Client: The target is a bacterial DUF1579 domain-containing protein, with this sequence: MSAEEKAMMEAYAKAATPGKQHQWLASKAGKWEFSGKFWMDPSKPATTSSGTVERTPILGGRVLAEKVSSPGFWGQPFEGYGLAGYDNVTGEFWGTWNDSMGTGVMISTGKCDDKGACTHKGEFVDPLTGKKKASRMTSRDEGADREVHEAFDQGPDGKEFKSMELVYTRKK

The starting minibinder is: MKGYFRGFSFNIANLLQFLVVMLPVMKGSDDPEEREEFREMIRYAKKLANTYPEDRDLYRRLAERLMRELEK

Predicted complex (target, then binder):
């Protein structure tokens, strides 16, 4: 086998093989709880929420699955499911999100630094107009047992504001 | 207002979807503070619609319908 042919085979093998980014995602496996703050109107105090999170590495550690449960709003239980991964070819983290409020999927891509600080863009289709909507989201690790997730949306003045903050804390 | 989790966003589309899904719950609520919170969210959605000029009238129509349904 030529050196060139060996290099071609190695490119495909590297694309298929979980690496450091997959190991980092898998390290988040286990049970977590979250506390959340939501600003619908940026001029008003946040409302609060809480819930539980269970994360499971799947597909040989290539994807991290996330199940979220919350008592919900006005007594209406909420469930959510997400997948998180990393594409060795594109060099991007990706995610999907579905929940009990609809049938649409949110698809996100983003980048993370070596300290676990990430920026993502999540896209989904507006059921009323059929047009894509996007949100800017960030996350960061604060040690192995704490994460902060934030989302940013446009307010009535056209300016971006923080609309959501979730603090994840690992359970025991 | 008590516990809510909706993906990663409170843009106009997610807000209106939440309001439509929760309308039957609010129509059955005997709690005047909960119903007023819901009305305030509808009013905010109407205001937010102004930042989407291409679809503003459509978003506003839906918000106005939600209010009328709640008040029945």
């Amino acid at each position: 086998m030529s050196a060139e042919e060996k290099a071609m085979m190695e490119a495909y093998a590297k694309a298929a093989t979980p690496g450091k980014q997959h190991q980092w995602l898998a390290s988040k496996a286990g049970k977590w709880e979250f506390s959340g703050k939501f600003w619908m109107d940026p001029s008003k105090p946040a409302t609060t929420s809480s819930g539980t999170v269970e994360r499971t590495p799947i597909l040989g550690g290539r994807v991290l699955a996330e199940k979220v449960s919350s008592p919900g709003f006005w007594g209406q239980p909420f469930e959510g499911y997400g997948l998180a991964g990393y594409d060795n070819v594109t060099g991007e983290f990706w995610g999907t999100w579905n929940d009990s409020m609809g049938t649409g999927v949110m698809i996100s891509t983003g980048k993370c630094d070596d300290k676990g600080a990430c920026t993502h863009k999540g896209e989904f289709v507006d059921p009323l107009t059929g047009k894509k909507k996007a949100s800017r989201m960030t996350s960061r690790d604060e040690g192995a047992d704490r994460e902060v997730h934030e989302a940013f949306d446009q307010g009535p003045d056209g300016k971006e504001f923080k609309s959501m903050e979730l603090v994840y804390t690992r359970k025991k | 207002m008590k516990g809510y989790f909706r993906g990663f966003s409170f843009n106009i589309a997610n807000l209106l979807q939440f309001l439509v899904v929760m309308l039957p719950v609010m129509k059955g609520s005997d709690d005047p503070e909960e119903r007023e919170e819901f009305r305030e969210m509808i009013r905010y959605a109407k205001k937010l619609a102004n930042t989407y000029p291409e679809d503003r009238d459509l978003y506003r129509r839906l918000a106005e319908r939600l209010m009328r349904e709640l008040e029945k």

Consultant: Every structure and binding outcome here is a computer prediction, not a measurement.

Client: For the first trial, describe the change in predicted affinity resulting from F5W, Q17I and D55Y.

Consultant: Predicted affinity falls, so the starting design remains the template. In the binder's opening loop, W5 meets the same hydrophobic target residues as F5, and I17 settles against target P127. But Y55 cannot keep the aspartate's salt bridge to target K131, and binder E54 loses its bridge there too. That lost charge pairing may contribute, though no substitution is isolated.

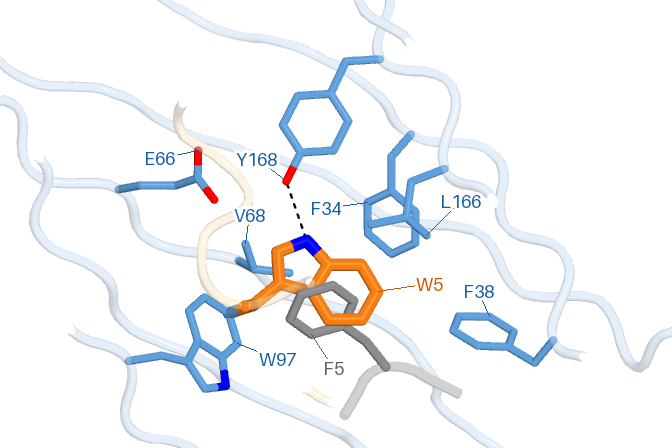
F5W near target F34, W97 and L166, with the old side chain gray, the new one orange and target residues blue. The close-ups each come from a single predicted structure, whose polar contacts are dashed; the text counts only contacts that most of the models share.

Client: Would G3P disrupt binding to the target?

Consultant: No, predicted binding looks undisturbed. Neither glycine nor proline makes a lasting target contact from this loop position, and the template stays as it is.

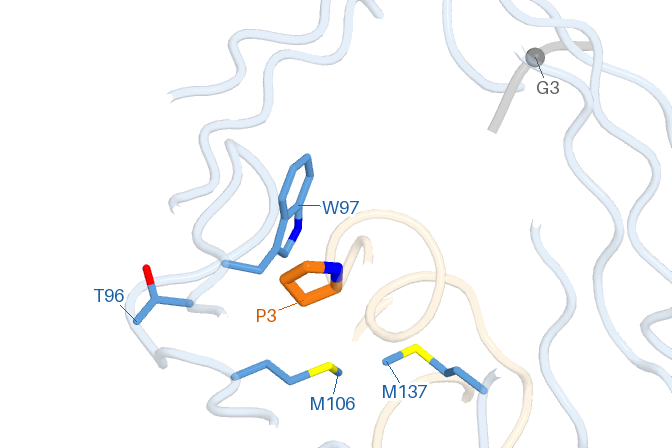
G3P with target T96, W97, M106 and M137.

Client: Is binding gained or reduced with F10G?

Consultant: Gained, in the prediction, and this becomes the template. The loop gives up a ring that lay against target F38 and M40, but keeps its backbone hydrogen bond to target D153, while binder F8 picks up M40. Glycine's small size and flexibility may let the loop seat better.

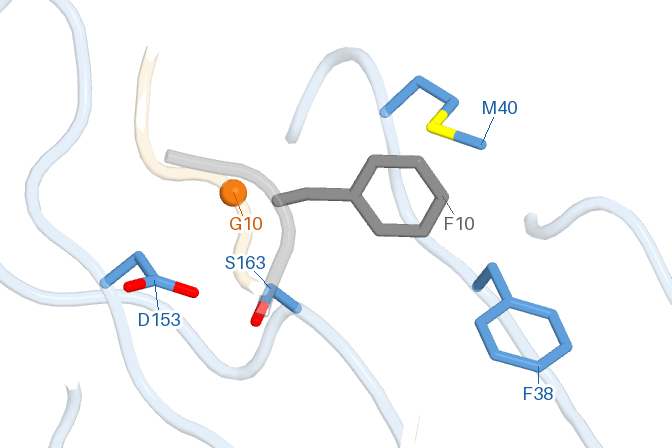
F10G with target F38, M40, D153 and S163.

Client: What happens to predicted affinity with G3A, F5L and F38D?

Consultant: It falls sharply, and the template stands. A3 makes no stable contact, while L5 actually reaches more of the target's hydrophobic residues than F5 does in the template. In the second helix, however, binder F38 rested against target W74. D38 only grazes it, and binder E34 loses it too. Putting a charge where two rings met is a plausible cause.

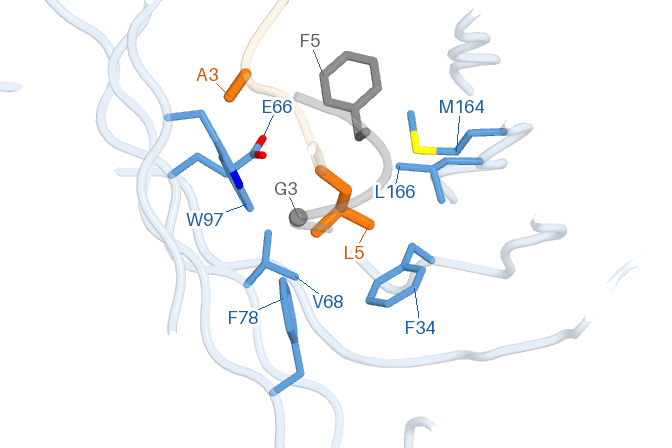
F5L and G3A with target F34, F78, W97 and L166.

Client: Would S9N, G10N and E54Y disrupt binding?

Consultant: Yes, predicted binding is badly disrupted, so none is kept. N9, like the serine, makes only glancing contact. N10 keeps the bond to target D153 and adds one to the backbone of target M40, while Y54 loses the salt bridge to target K131. The missing bridge or the loss of glycine's flexibility could outweigh the new contacts.

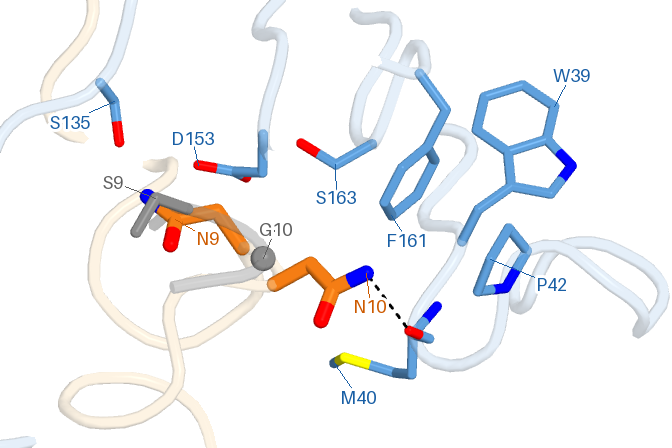
G10N and S9N with target M40, D153 and F161.

Client: Is binding gained or reduced with M1F, A13L and L58M?

Consultant: Greatly reduced, as modelled, leaving the template unchanged. Each new side chain touches more of the target: F1 finds R55, L64, E66 and A84, L13 adds F124, P127 and K133, and M58 rests on L128. Yet binder N11 loses target F124, and binder Y59 loses its hydrogen bond to target K133. Leucine's bulk at the start of the first helix may be displacing them.

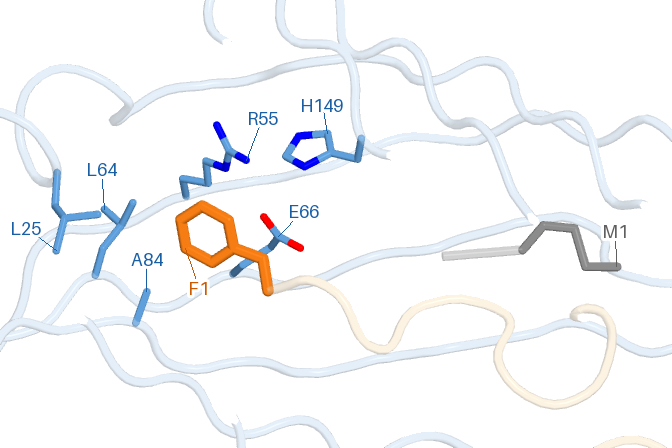
M1F with target R55, L64, E66 and A84.

Client: Describe the change in predicted affinity from E37D, Y44L and K47A.

Consultant: Predicted affinity drops steeply, and we keep the template. All three sit in the binder's second helix. The shorter D37 loses a hydrogen bond to target T47 and scarcely reaches target W74. L44 keeps target M40 and D41 but misses P42 and P156, which the tyrosine covered. A47 still meets P156. Reach seems to matter along this helix.

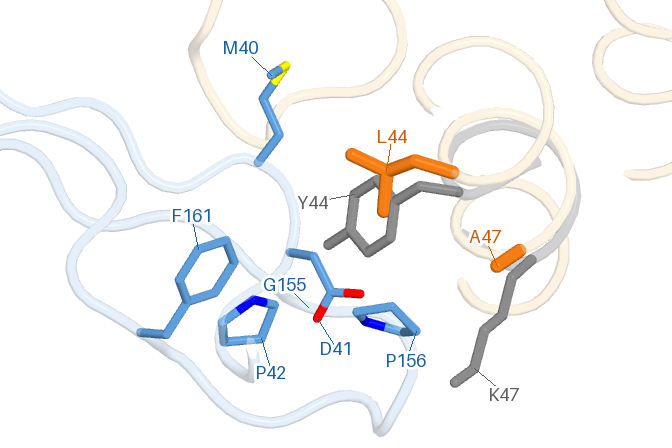
Y44L and K47A with target M40, D41, P42 and P156.

Client: Would Y44R, K47H and Y59F disrupt binding?

Consultant: Yes, severely in the prediction, so they are dropped. R44 only brushes the patch that tyrosine covered, and H47 leaves target P156. In the third helix, F59 lacks the hydroxyl that bonded to target D126 and K133. The bond from binder G10 to target D153 and the salt bridge from binder E40 to target K44 also go. Both tyrosines look useful, though their effects cannot be separated.

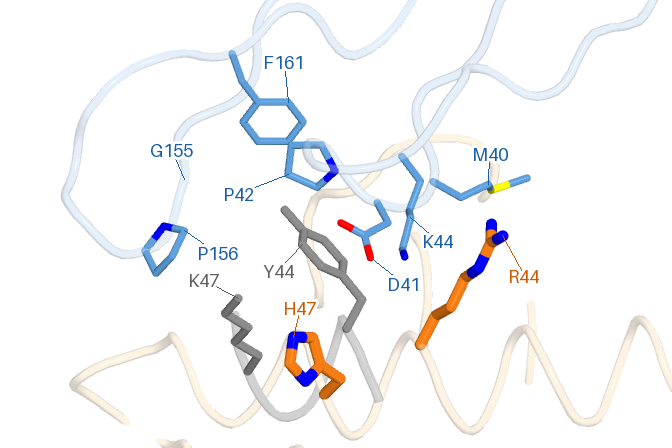
Y44R and K47H with target M40, D41, K44 and P156.

Client: Is binding gained or reduced with G3P, Y4F and M26A?

Consultant: Gained, by prediction, and all three enter the template. P3 now nestles against target W97, H149, L166 and Y168. Where Y4 lay on target M164, F4 meets W97, M106, F124, S135 and M137, and its backbone hydrogen-bonds to W97. Binder K2 gains a bond to target S139, while A26 largely gives up target W74. Losing the hydroxyl may let the ring at position 4 bury itself. G3P alone was neutral on the starting design, so any benefit from it probably depends on its company.

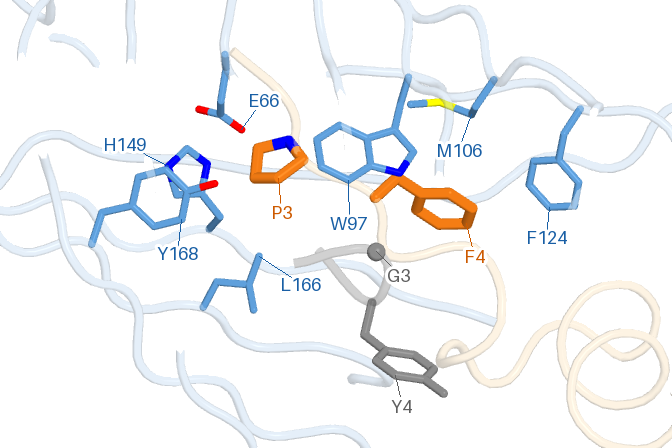
Y4F and G3P with target W97, M106, F124 and L166.

Client: How does predicted affinity change with G10M, Q17L and F18M?

Consultant: It falls heavily, and the template stays. M10 keeps the bond to target D153 and adds contact with S163. In the first helix, L17 loses glutamine's hydrogen bond to the backbone of target M101, and M18 keeps M101 but loses target M40 and F73. The binder shifts, and its M1 loses contacts. Filling position 10 or removing the ring at 18 could be responsible.

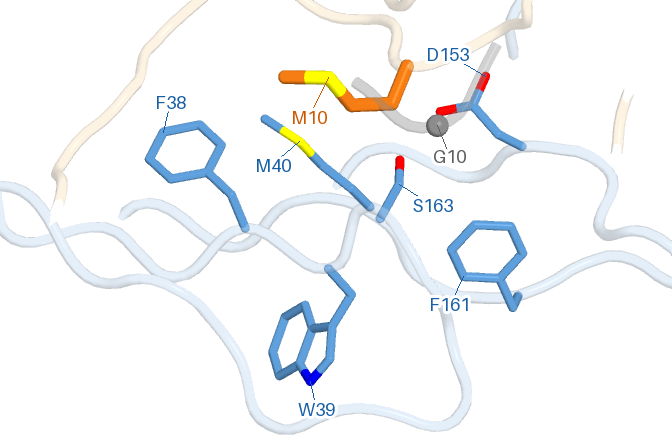
G10M with target M40, D153, F161 and S163.

Client: Would F38L disrupt binding?

Consultant: Yes, predicted binding suffers greatly, and the template is retained. Binder F38 lay against target W74, and with leucine no reliable bound arrangement emerges, so there are no new contacts to read. Since this substitution stands alone, it suggests that greasiness is not enough. The ring may be needed to meet W74 or to brace the binder's own helices.

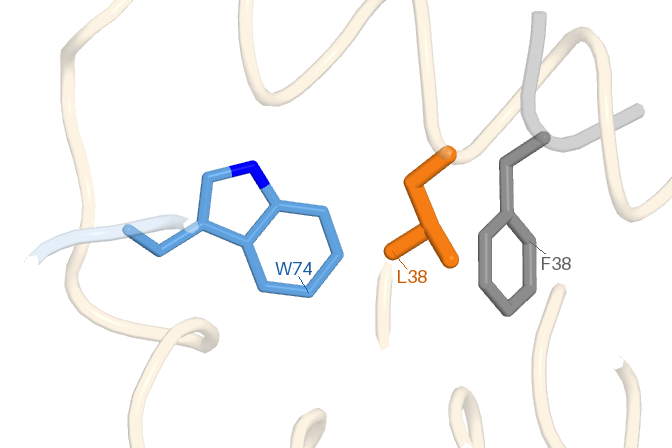
F38L with target W74.

Client: Is binding gained or reduced with L15I, F38L and L58K?

Consultant: Much reduced, in the prediction, so none carries forward. In the template, binder L15 touches target M40, F38 meets target W74 and L58 skims target L128. The variant's placement is too uncertain to describe. F38L alone had the same effect, so this says little about the other two.

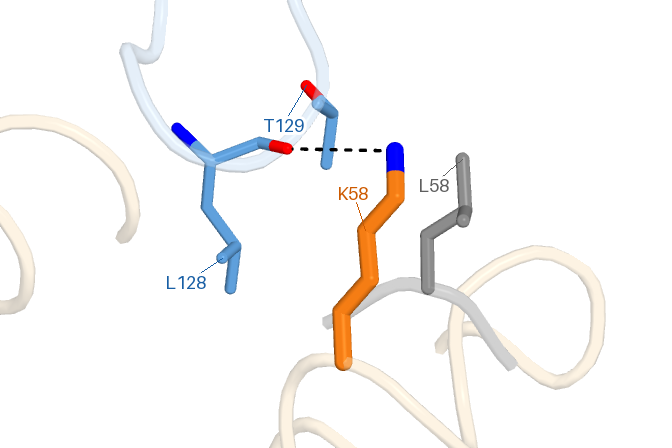
L58K with target L128 and T129.

Client: Describe the change in predicted affinity resulting from Q17L, L58K and L70F.

Consultant: Predicted affinity holds steady, and so does the template. L17 trades the hydrogen bond to target M101 for nonpolar contact with it. K58 skims target L128 as leucine did, and position 70 stays clear of the target. Q17L is tolerated here, which points toward G10M or F18M in the earlier loss.

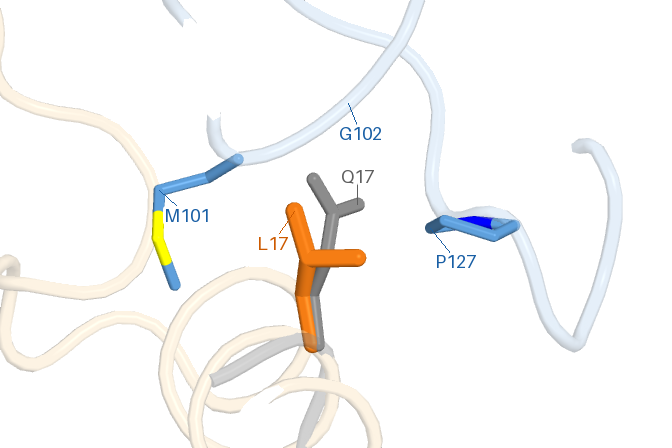
Q17L with target M101, G102 and P127.

Client: Would L58K alone disrupt binding?

Consultant: No, predicted binding is about the same, and the template keeps its leucine. Either side chain only grazes target L128, so this third-helix position probably has enough exposure to accept a charge.

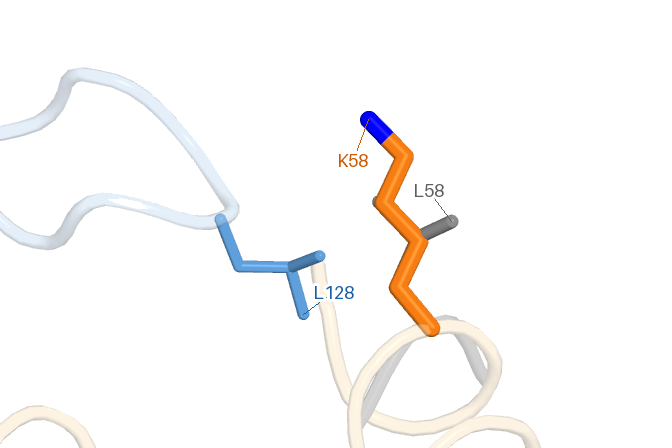
L58K with target L128.

Client: Is binding gained or reduced with L15I, E64D and K72S?

Consultant: Gained, as computed, making this the template. I15 touches target M40 as leucine did, and positions 64 and 72 make no lasting target contact before or after. Binder Y44 gains a hydrogen bond to the backbone of M40, while binder F8 loses M40 and F4 loses target S135. These contacts don't clearly explain the gain or single out a substitution.

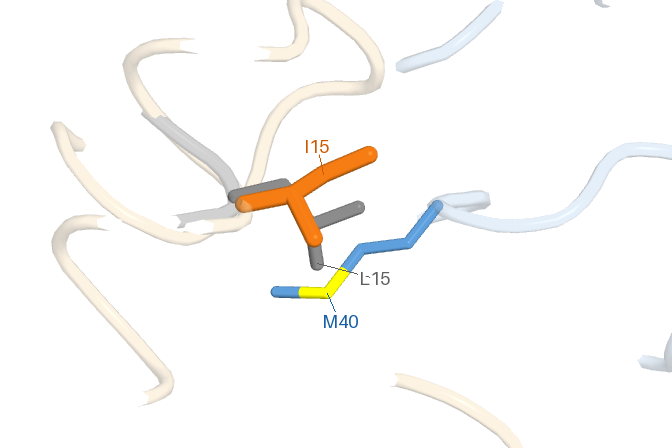
L15I with target M40.

Client: What change in predicted affinity follows M1H, F5V and I15M?

Consultant: Predicted affinity falls, so the template is kept. H1 loses methionine's contacts with target R55, L64, E66 and A84, and the backbone bond to H149. V5 retains only F34 and F78 of the broad hydrophobic pocket that F5 filled, and binder K2 lets go too. M15 still meets target M40. The likely problem is a loosened opening loop.

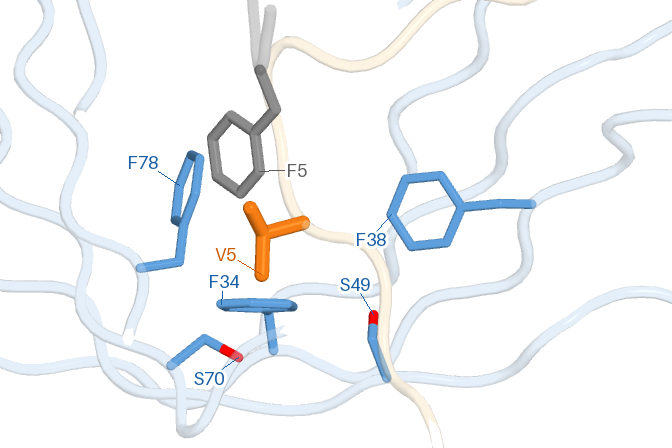
F5V with target F34, F38 and F78.

Client: Would F5W, N11Q and D55E disrupt binding?

Consultant: Yes, predicted binding weakens, and these are left out. W5 keeps only target M164 from the pocket, while Q11 preserves asparagine's contacts with target F124 and K133. The longer E55 switches its salt bridge from target K131 to K133 and approaches the negative charge of target D126. A poorer pocket fit and charge repulsion could both contribute.

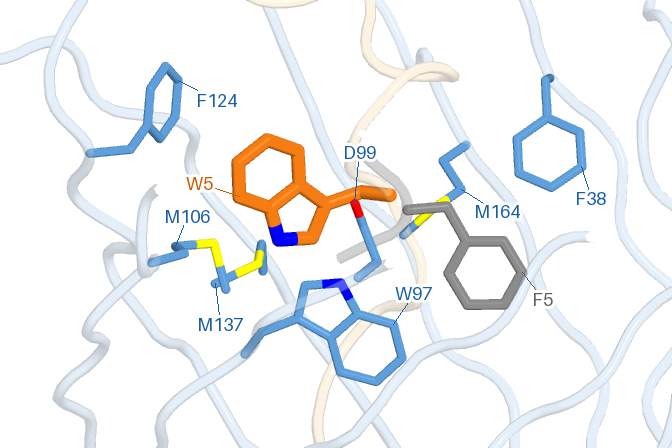
F5W with target F38, W97, M106 and M164.

Client: Which design is best overall?

Consultant: The template carrying G3P, Y4F, F10G, L15I, M26A, E64D and K72S. It has a confidently modelled interface and is predicted to bind far better than the start: MKPFFRGFSGNIANILQFLVVMLPVAKGSDDPEEREEFREMIRYAKKLANTYPEDRDLYRRLADRLMRELES

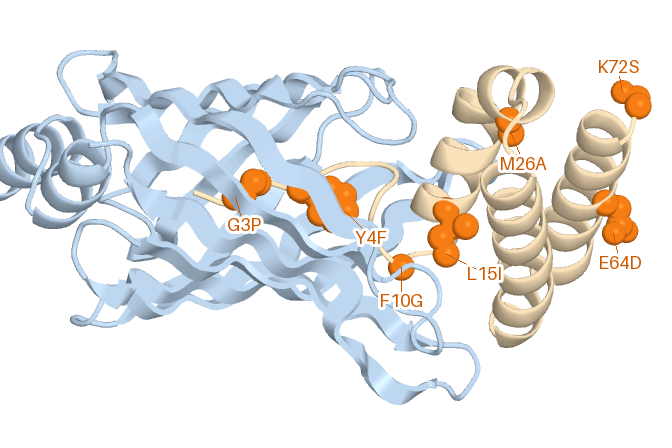
The final complex, with the target pale blue, the binder pale orange and side chains that differ from the start as orange spheres.

Client: What does this target want from a binder?

Consultant: The predictions favor an opening loop with M1, P3, F4 and F5 fitted into the target's largely hydrophobic strand surface around W97. Every trial with a larger or smaller residue at position 5 fared worse, though always alongside other substitutions. Position 10 does best as glycine, its backbone bonded to target D153.

On the helices, they favor aromatic rings: binder F18 against target M40, F73 and M101, Y44 across target M40, P42 and P156, and above all F38 against target W74. Polar contacts complete the interface, with binder E54 and D55 pairing with target K131, and the hydroxyl of Y59 bonding to target D126 and K133.

They argue against replacing binder F38 and, more tentatively, against adding bulk at 10 or 13, shortening 37 or 44, or disturbing the acidic pair. Positions 58 and 70 look more forgiving, and extra contacts alone are no assurance of better predicted binding.